The target is an alpha/beta hydrolase family protein from Actinomycetes: MARVLGIHGIAQQYKGGPQLTNLWWLAMRGGLEVAGHREVADRLKDSDVRVAFYGDLFRPAGSMAGGGPPYTAADIRPGPERDLLQAWYAQAVEQEPGLGPPEGSMGPGTVAVQVMLEKLLHSKTFAGVARRALVGDLKQVTAFLTDPGIKDRVLERTAAEVTEDTRAVIGHSLGSVVAYEYLARSAPPQVELLITVGSPLGMPNLVFDRLTPAPADGQGAWPGTVARWVNIADKNDTVALRKQLAPLFPPPDGTPPVEDHLVDNGKDPHGIEPHLTSRPAGQALADLL

The starting design is a minibinder of 80 residues: MILLEKDFSDLDEMKEWGKKYIEENELTVLGKLSSDDIKDDGATFIDRYALSDGTTLVERRFEDGRLRATVTDEPIEAFI

Backbone model:
Amino acid sequence: MARVLGIHGIAQQYKGGPQLTNLWWLAMRGGLEVAGHREVADRLKDSDVRVAFYGDLFRPAGSMAGGGPPYTAADIRPGPERDLLQAWYAQAVEQEPGLGPPEGSMGPGTVAVQVMLEKLLHSKTFAGVARRALVGDLKQVTAFLTDPGIKDRVLERTAAEVTEDTRAVIGHSLGSVVAYEYLARSAPPQVELLITVGSPLGMPNLVFDRLTPAPADGQGAWPGTVARWVNIADKNDTVALRKQLAPLFPPPDGTPPVEDHLVDNGKDPHGIEPHLTSRPAGQALADLL
Amino acid sequence: MILLEKDFSDLDEMKEWGKKYIEENELTVLGKLSSDDIKDDGATFIDRYALSDGTTLVERRFEDGRLRATVTDEPIEAFI
Repeated sequence: MARVLGIHGIAQQYKGGPQLTNLWWLAMRGGLEVAGHREVADRLKDSDVRVAFYGDLFRPAGSMAGGGPPYTAADIRPGPERDLLQAWYAQAVEQEPGLGPPEGSMGPGTVAVQVMLEKLLHSKTFAGVARRALVGDLKQVTAFLTDPGIKDRVLERTAAEVTEDTRAVIGHSLGSVVAYEYLARSAPPQVELLITVGSPLGMPNLVFDRLTPAPADGQGAWPGTVARWVNIADKNDTVALRKQLAPLFPPPDGTPPVEDHLVDNGKDPHGIEPHLTSRPAGQALADLL
Repeated sequence: MILLEKDFSDLDEMKEWGKKYIEENELTVLGKLSSDDIKDDGATFIDRYALSDGTTLVERRFEDGRLRATVTDEPIEAFI
């Protein structure tokens, strides 16, 4: 029975659940080895890991084709989708000034949607990501945060994967937002550890200020009753633009603050595999298992 | 600005020193930021604890095995 529940980012509606679970399982064993816990890695069986699958909730109506919708810049709607694109673009420009408009321009807010999308696709965070996948991510993050029906269905599926054996939840990208809201809502007492990787939880206005429970005075609620929260962010990951979550989520009395970790995932700043194969991820799992 | 600095030969000793420093000065740990970027002065691991008096406790483990704890008036954000 699964002791670790993974919650992946939304662009997985076109993959099978077993393939995704196997990827996470192997990466977690790698992290345990890197952290010096080979004995724990050898004991971690594939049946100890499950990844929540809810990608079908974001499939366009009538689409039966594999490979995902052929999204383009024209599919990015005004409002939250465009605002999220602009926030990721602005962060990417801050980290990689060569992506930005020429000096003397008015700034990222005056850049056309198509130009922002193209520049973001050339950033370190989204290098090698298909245009349609990035547009899909914008829409799925937006839908979760703004569509109560989508949110409730995703949280219901997450709850269905949590069992009496579940000890840790690991959320990647949007999956970290799902994990946070699930734990805050349900507070399953058996879940001791939250790991967030590549997490947009600290993004002002678009994510942090739209969380449930709502932040008060710039401070988000602790996610239920977890005893420990480990947050891992790559220094070049524009999705995880706020690297430190501890200032945003004060712990209850007796609980340590969020443990924020900076990592260098090289050419894959946002990818799940390098985050799970990192020393801090392996150490957090070893302390639990 | 470095306010205190101490070298150690044992990791547990450095960690215990940090805990004692925090306790003796009646400080609260507001957050922790860790990294393993060797390019920053040869450290293999750096643990940074944001303290309630605005200071930062920095514990460094160097590639060559040296261990160093530093208390600085730089906020934890200065290390990002």

The site centers on a target strand, E259 to V263, with loop residues K235, K243, Q244, P257 and D264 and helical residues R279 and P280 nearby. The binder's second strand pairs with this strand through backbone hydrogen bonds from K32 to D260 and from S34 to D260 and L262. Binder L33 rests against D260 and L262, D36 forms a salt bridge with R279, F45 lies against R279, and I80 meets Q244. Throughout, residues numbered above 200 belong to the target and all others to the binder. Every structure and every verdict on binding comes from computation, with nothing measured.

The first trial, D37N, is predicted to be neutral. D37 sits in the loop after the second strand and has no consistent partner, and the uncharged asparagine only grazes target D264. Binder I76 and I80 pick up contacts with Q244 and K243, to no apparent benefit. The starting sequence remains the working design.

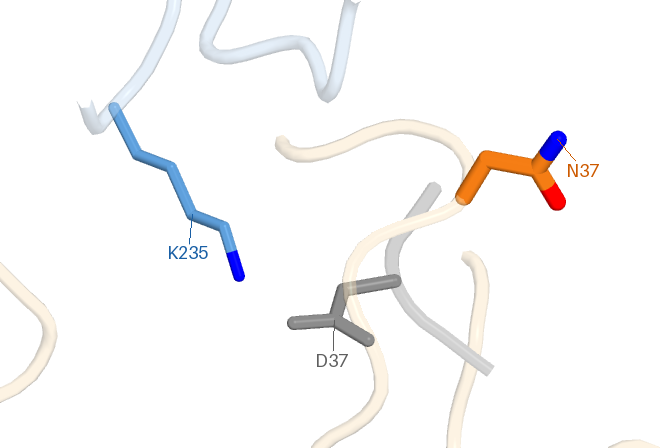
D37N near target K235, with the old side chain in gray, the new one in orange and target residues in blue. Throughout, dashed lines are the polar contacts of just the one model drawn; the text follows the consensus of the predictions, so the two can differ.

Next, L33R, D36G, F45L and E77Q together are predicted to diminish binding sharply. The model cannot place this variant reliably, so only the old contacts offer clues. Arginine puts a charge where L33 lay against target L262, glycine removes the salt bridge to R279, and leucine shrinks R279's other partner, on the third strand. E77, in a loop, only brushed Q244. Any of these could contribute, and none is kept.

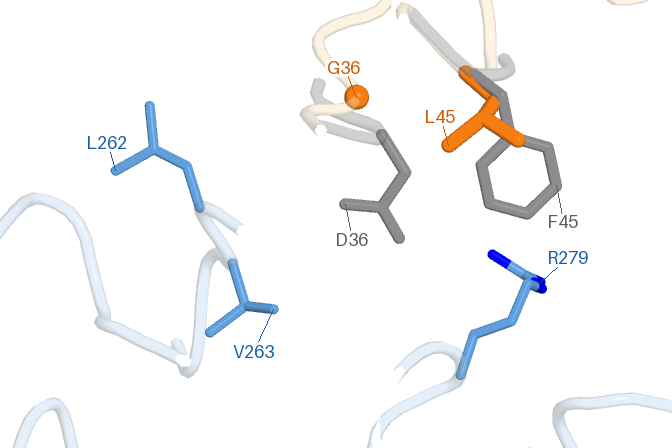
F45L and D36G with target L262, V263 and R279, the two designs superimposed.

With D36H alone, the binder is more likely to bind, by the model. The histidine, on the second strand, hydrogen-bonds to target H261 and nestles against H261, V263 and P280, while its backbone bonds to L262 and extends the strand pairing. Neighboring D37 takes over the salt bridge to R279. A ring that offers both a polar nitrogen and a flat face seems well suited to this partly polar, partly hydrophobic spot. H36 enters the working design.

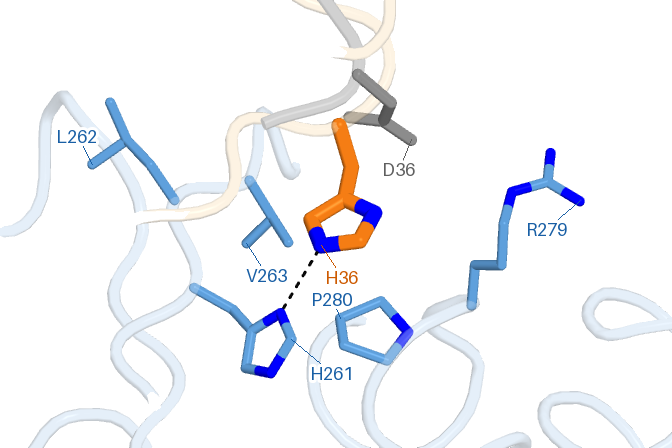
D36H among target H261, L262, V263, R279 and P280.

The combination K32G, L33M, E77Y and I80E ranks far worse and yields no trustworthy complex. K32 supplied a backbone bond to target D260, and glycine, though able to make that bond, tends to destabilize strands. The variant also alters L33's fit against L262 and changes two loop residues near Q244, making hydrophobic I80 acidic. The cause cannot be isolated, and all four are dropped.

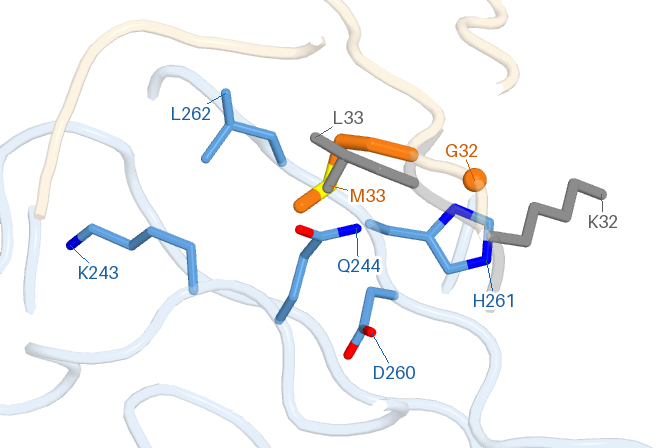
L33M and K32G with target K243, Q244, D260, H261 and L262.

S35A, D37Q and F45I are predicted to be deleterious as a group. A35 skims target L262 just as serine did, and I45 leans on R279, which F45 no longer steadily reaches in the working design. Q37, however, loses the salt bridge to R279. That is a plausible cause: removing this charge was harmless in the first trial, but D37 had no partner then. The working design stands.

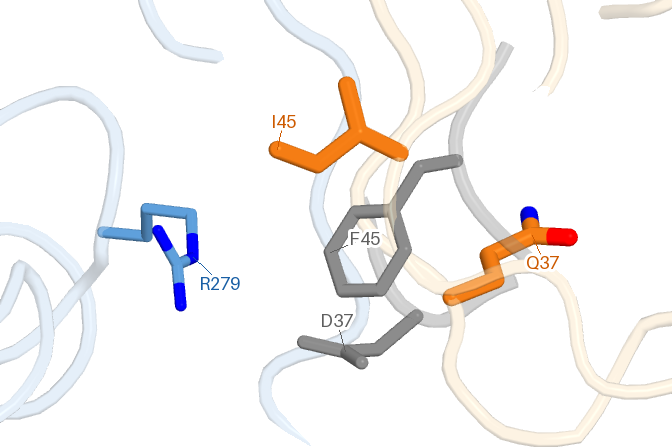
D37Q and F45I beside target R279.

A trial of K20A, D40H, R61E and F62Y is predicted to boost binding. Position 20 is in the first helix, 40 is in a loop, and 61 and 62 are on the fourth strand. None contacts the target steadily before or after, although binder L33 now also reaches Q244 and H261. The effect may be indirect, through the binder's fold or seating, and no single mutation can be credited. All four are carried forward.

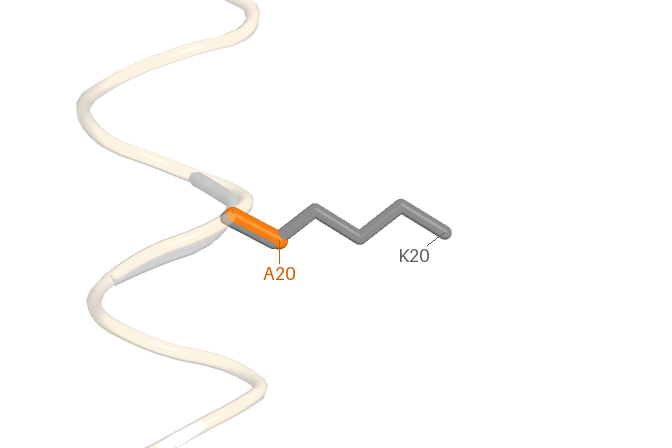
K20A with the two designs superimposed and no target residue close enough to draw.

L33Y, I38V and I76S leave the binder less likely to bind, by the model. Y33 keeps target Q244, D260 and L262 but loses H261. In the loop after the strand, I38 lay against L262, V263 and D264, and the smaller valine trades D264 for K235. S76 gives up isoleucine's contact with Q244. Reduced hydrophobic bulk may be the cost, and new contacts elsewhere, including a salt bridge from E61 to R279, do not offset it. The mutations are discarded.

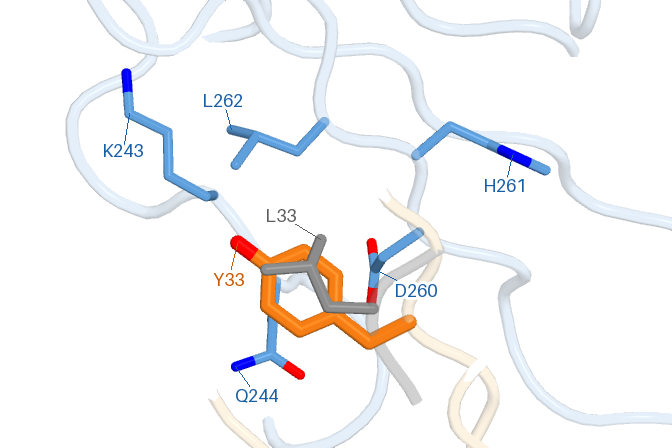
L33Y with target K243, Q244, D260, H261 and L262.

The set L33P, S34A, S35E and I80G is predicted to be strongly deleterious, and the model finds no dependable arrangement for it. Proline lacks a backbone NH and fits strands poorly, so it could distort the segment where S34 bonds to target D260 and L262. Glutamate also brings a charge close to L262, and glycine erases I80's contacts with K243 and L262. The working design is unchanged.

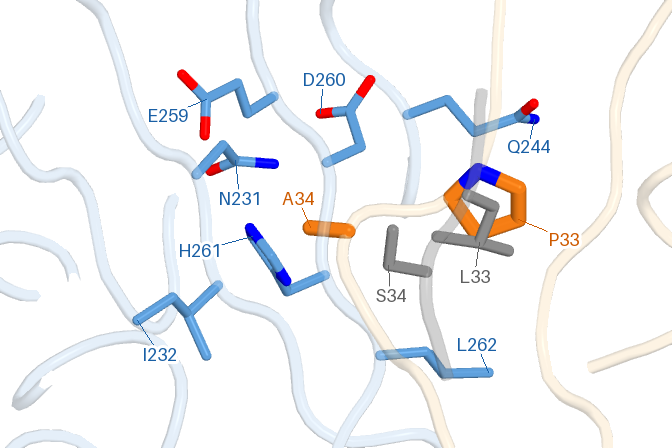
L33P and S34A along target E259 to L262 and near Q244, the two designs superimposed.

F45N, on the third strand, ranks better. The phenylalanine had no lasting target contact, and asparagine only just reaches R279. Elsewhere, binder I38 gains K235, while L33 loses H261 and I76 loosens from Q244. A small polar group may be more comfortable than a large hydrophobic one beside the charged arginine, but the contacts do not clearly explain the gain. N45 is adopted.

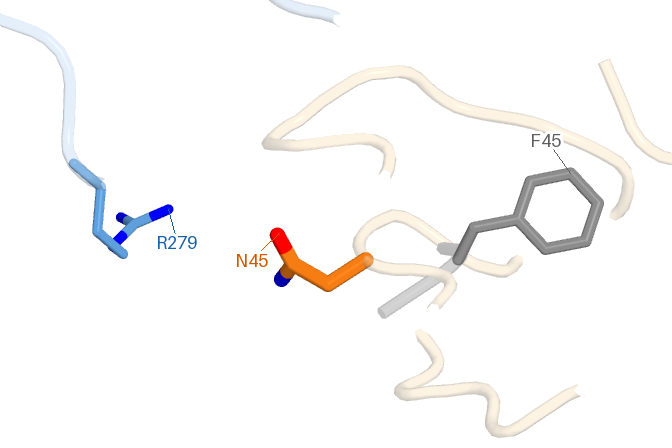
F45N beside target R279, the two designs superimposed.

Binding is predicted to be essentially unchanged by I80L. At the binder's C terminus, both isomers lightly touch target Q244 and L262, so their difference in branching probably matters little. The working design keeps I80.

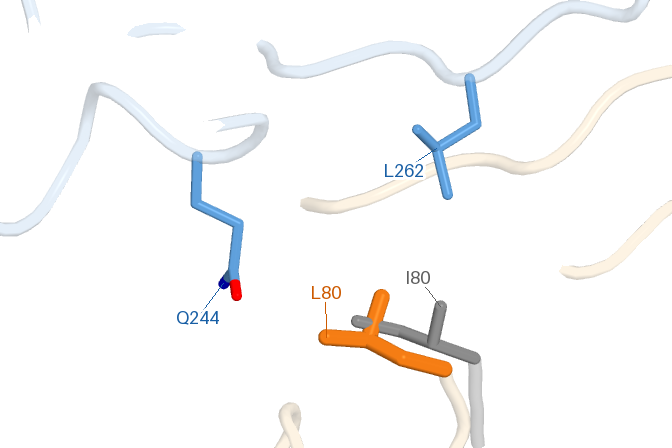
I80L near target Q244 and L262.

D41N is also predicted to be neutral. This loop position has no regular contact with the target as either acid or amide, so its charge appears dispensable. D41 stays.

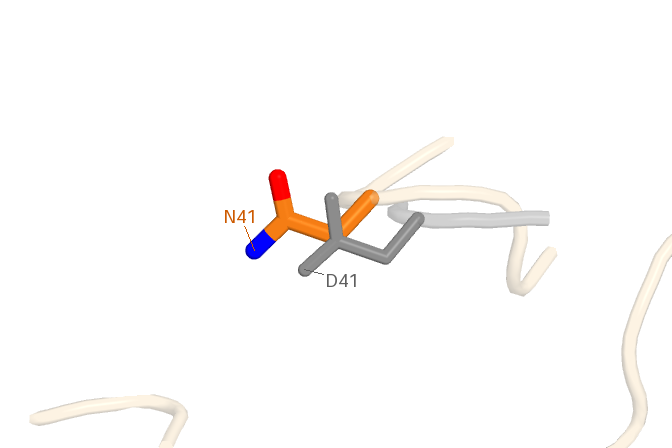
D41N, with no target residue close enough to draw.

Together, K32L, I76T, E77K and I80S are predicted to diminish binding. L32 retains the backbone bond to target D260 and adds contact with E259, but the three C-terminal positions all lose their light touch on Q244. Binder L33 also comes away from D260 and L262. Although F79 now meets L262 and E61 pairs with R279, the loss at the center of the strand may matter more. None of the four is retained.

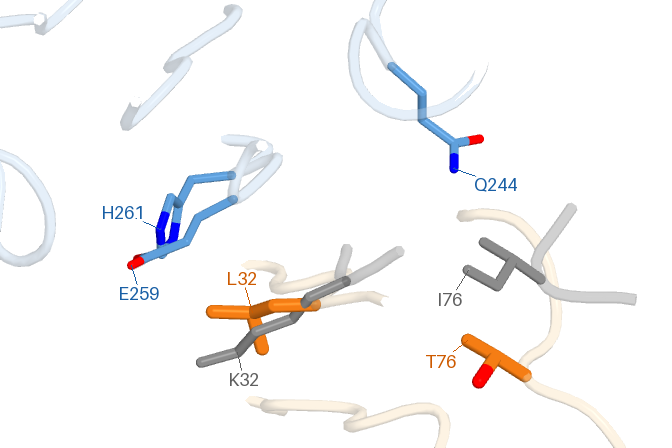
K32L and I76T with target Q244, E259 and H261.

The reversion H36D ranks far worse. Aspartate preserves the hydrogen bond to target H261, the backbone bond to L262 and the contact with P280, and it forms a salt bridge with R279. What disappears is the ring's close fit against H261 and V263. This single mutation suggests that filling that space is worth more than an added charge pair. H36 remains.

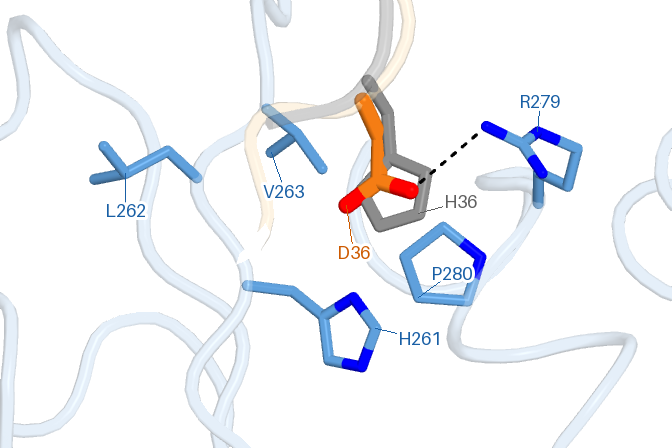
H36D among target H261, L262, V263, R279 and P280.

With V29H, D37E and I76R, all in loops, the binder is much less likely to bind, by the model, and its placement is uncertain. V29 and I76 made glancing hydrophobic contacts with target P257 and Q244, and both become more polar. E37 keeps the charge that paired with R279 but lengthens the side chain. Evidently that charge alone does not secure the complex, and the variant is set aside.

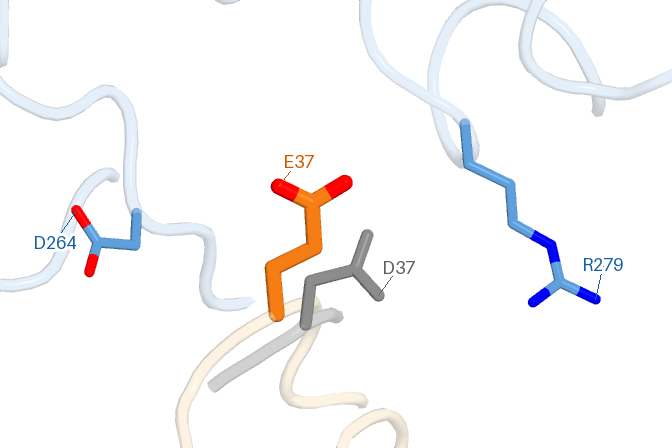
D37E with target D264 and R279.

L30W, S35V and I38H are predicted to diminish binding greatly. On the second strand, W30 grazes target P257 but no longer A246, and V35 skims L262 as serine did. The clearest change is at H38, which loses all of isoleucine's contacts with K235, L262 and V263, while L33 also leaves L262. That leucine and valine patch probably prefers an aliphatic partner, though this trial does not isolate it. The working design holds.

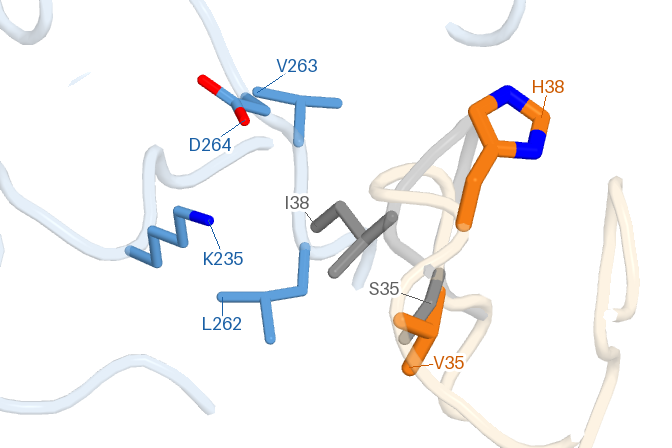
I38H and S35V with target K235, L262, V263 and D264.

V29I, K32F, H36M and N45S also rank far worse. I29 still just reaches target P257, F32 adds contacts with E259 and H261, and S45 loses the light touch on R279. M36 lies against R279 but forfeits everything histidine did, including both hydrogen bonds and the fit against H261, V263 and P280. Given the H36D result, losing the ring is the likeliest cause. These mutations are not kept.

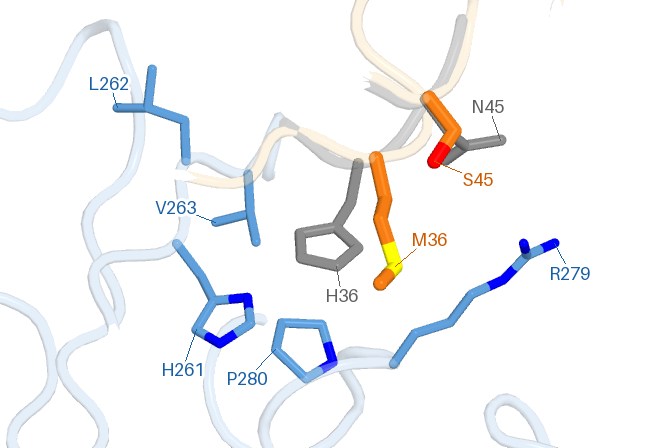
H36M and N45S with target H261, L262, V263, R279 and P280.

The trial of V29L, K32Q and L33F is predicted to be beneficial. L29 settles against target P257, which valine only brushed. Q32 keeps the backbone bond to D260 and adds contact with E259. F33 holds Q244, D260 and L262 and extends to K243, while I38 gains D264. Broader coverage around an intact strand pairing may explain the gain, though the three share the credit. All join the working design.

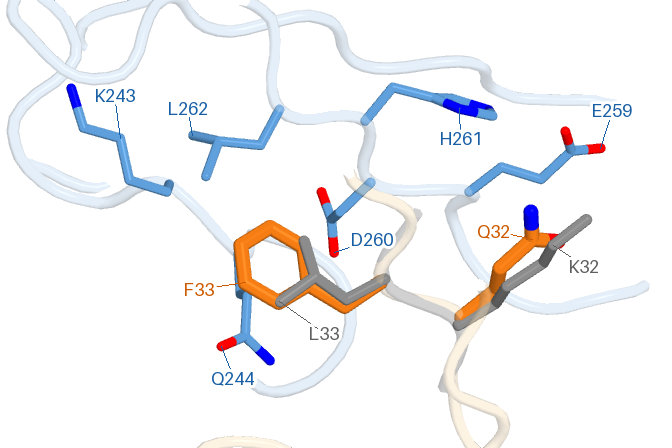
L33F and K32Q with target K243, Q244 and E259 to L262.

This is the best design overall, carrying K20A, V29L, K32Q, L33F, D36H, D40H, F45N, R61E and F62Y. It ranks far better than the start, and its predicted interface is confident. Its sequence is: MILLEKDFSDLDEMKEWGKAYIEENELTLLGQFSSHDIKHDGATNIDRYALSDGTTLVEREYEDGRLRATVTDEPIEAFI

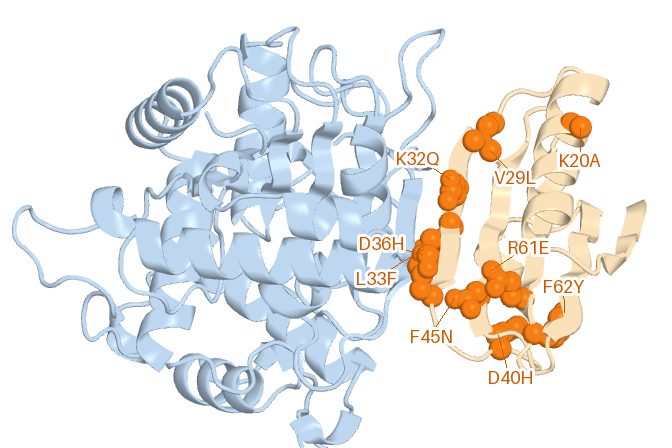
The whole final complex, with the target pale blue, the binder pale orange and side chains that differ from the start as orange spheres.

For this target, the predictions favor a binder strand that pairs with D260 and L262 through the backbone at positions 32, 34 and 36. The best-supported side chain is histidine at 36, which bonds to target H261 and fits against V263 and P280. Beside it, they favor aspartate at 37 for R279, isoleucine at 38 for L262 and V263, and asparagine over phenylalanine at 45. A large hydrophobic residue at 33, covering L262 and reaching toward K243 and Q244, fares well as phenylalanine, together with leucine at 29 against P257 and glutamine at 32 against E259. Conservative swaps at 41 and 80 make little predicted difference.

The predictions argue most directly against aspartate at 36. On evidence from combined mutations only, they also disfavor methionine there, glycine or proline in the pairing strand, and changes that pull positions 33 and 38 off L262 or make the C-terminal isoleucines polar. Added salt bridges to R279 do not appear to compensate for a poorer fit along the target strand.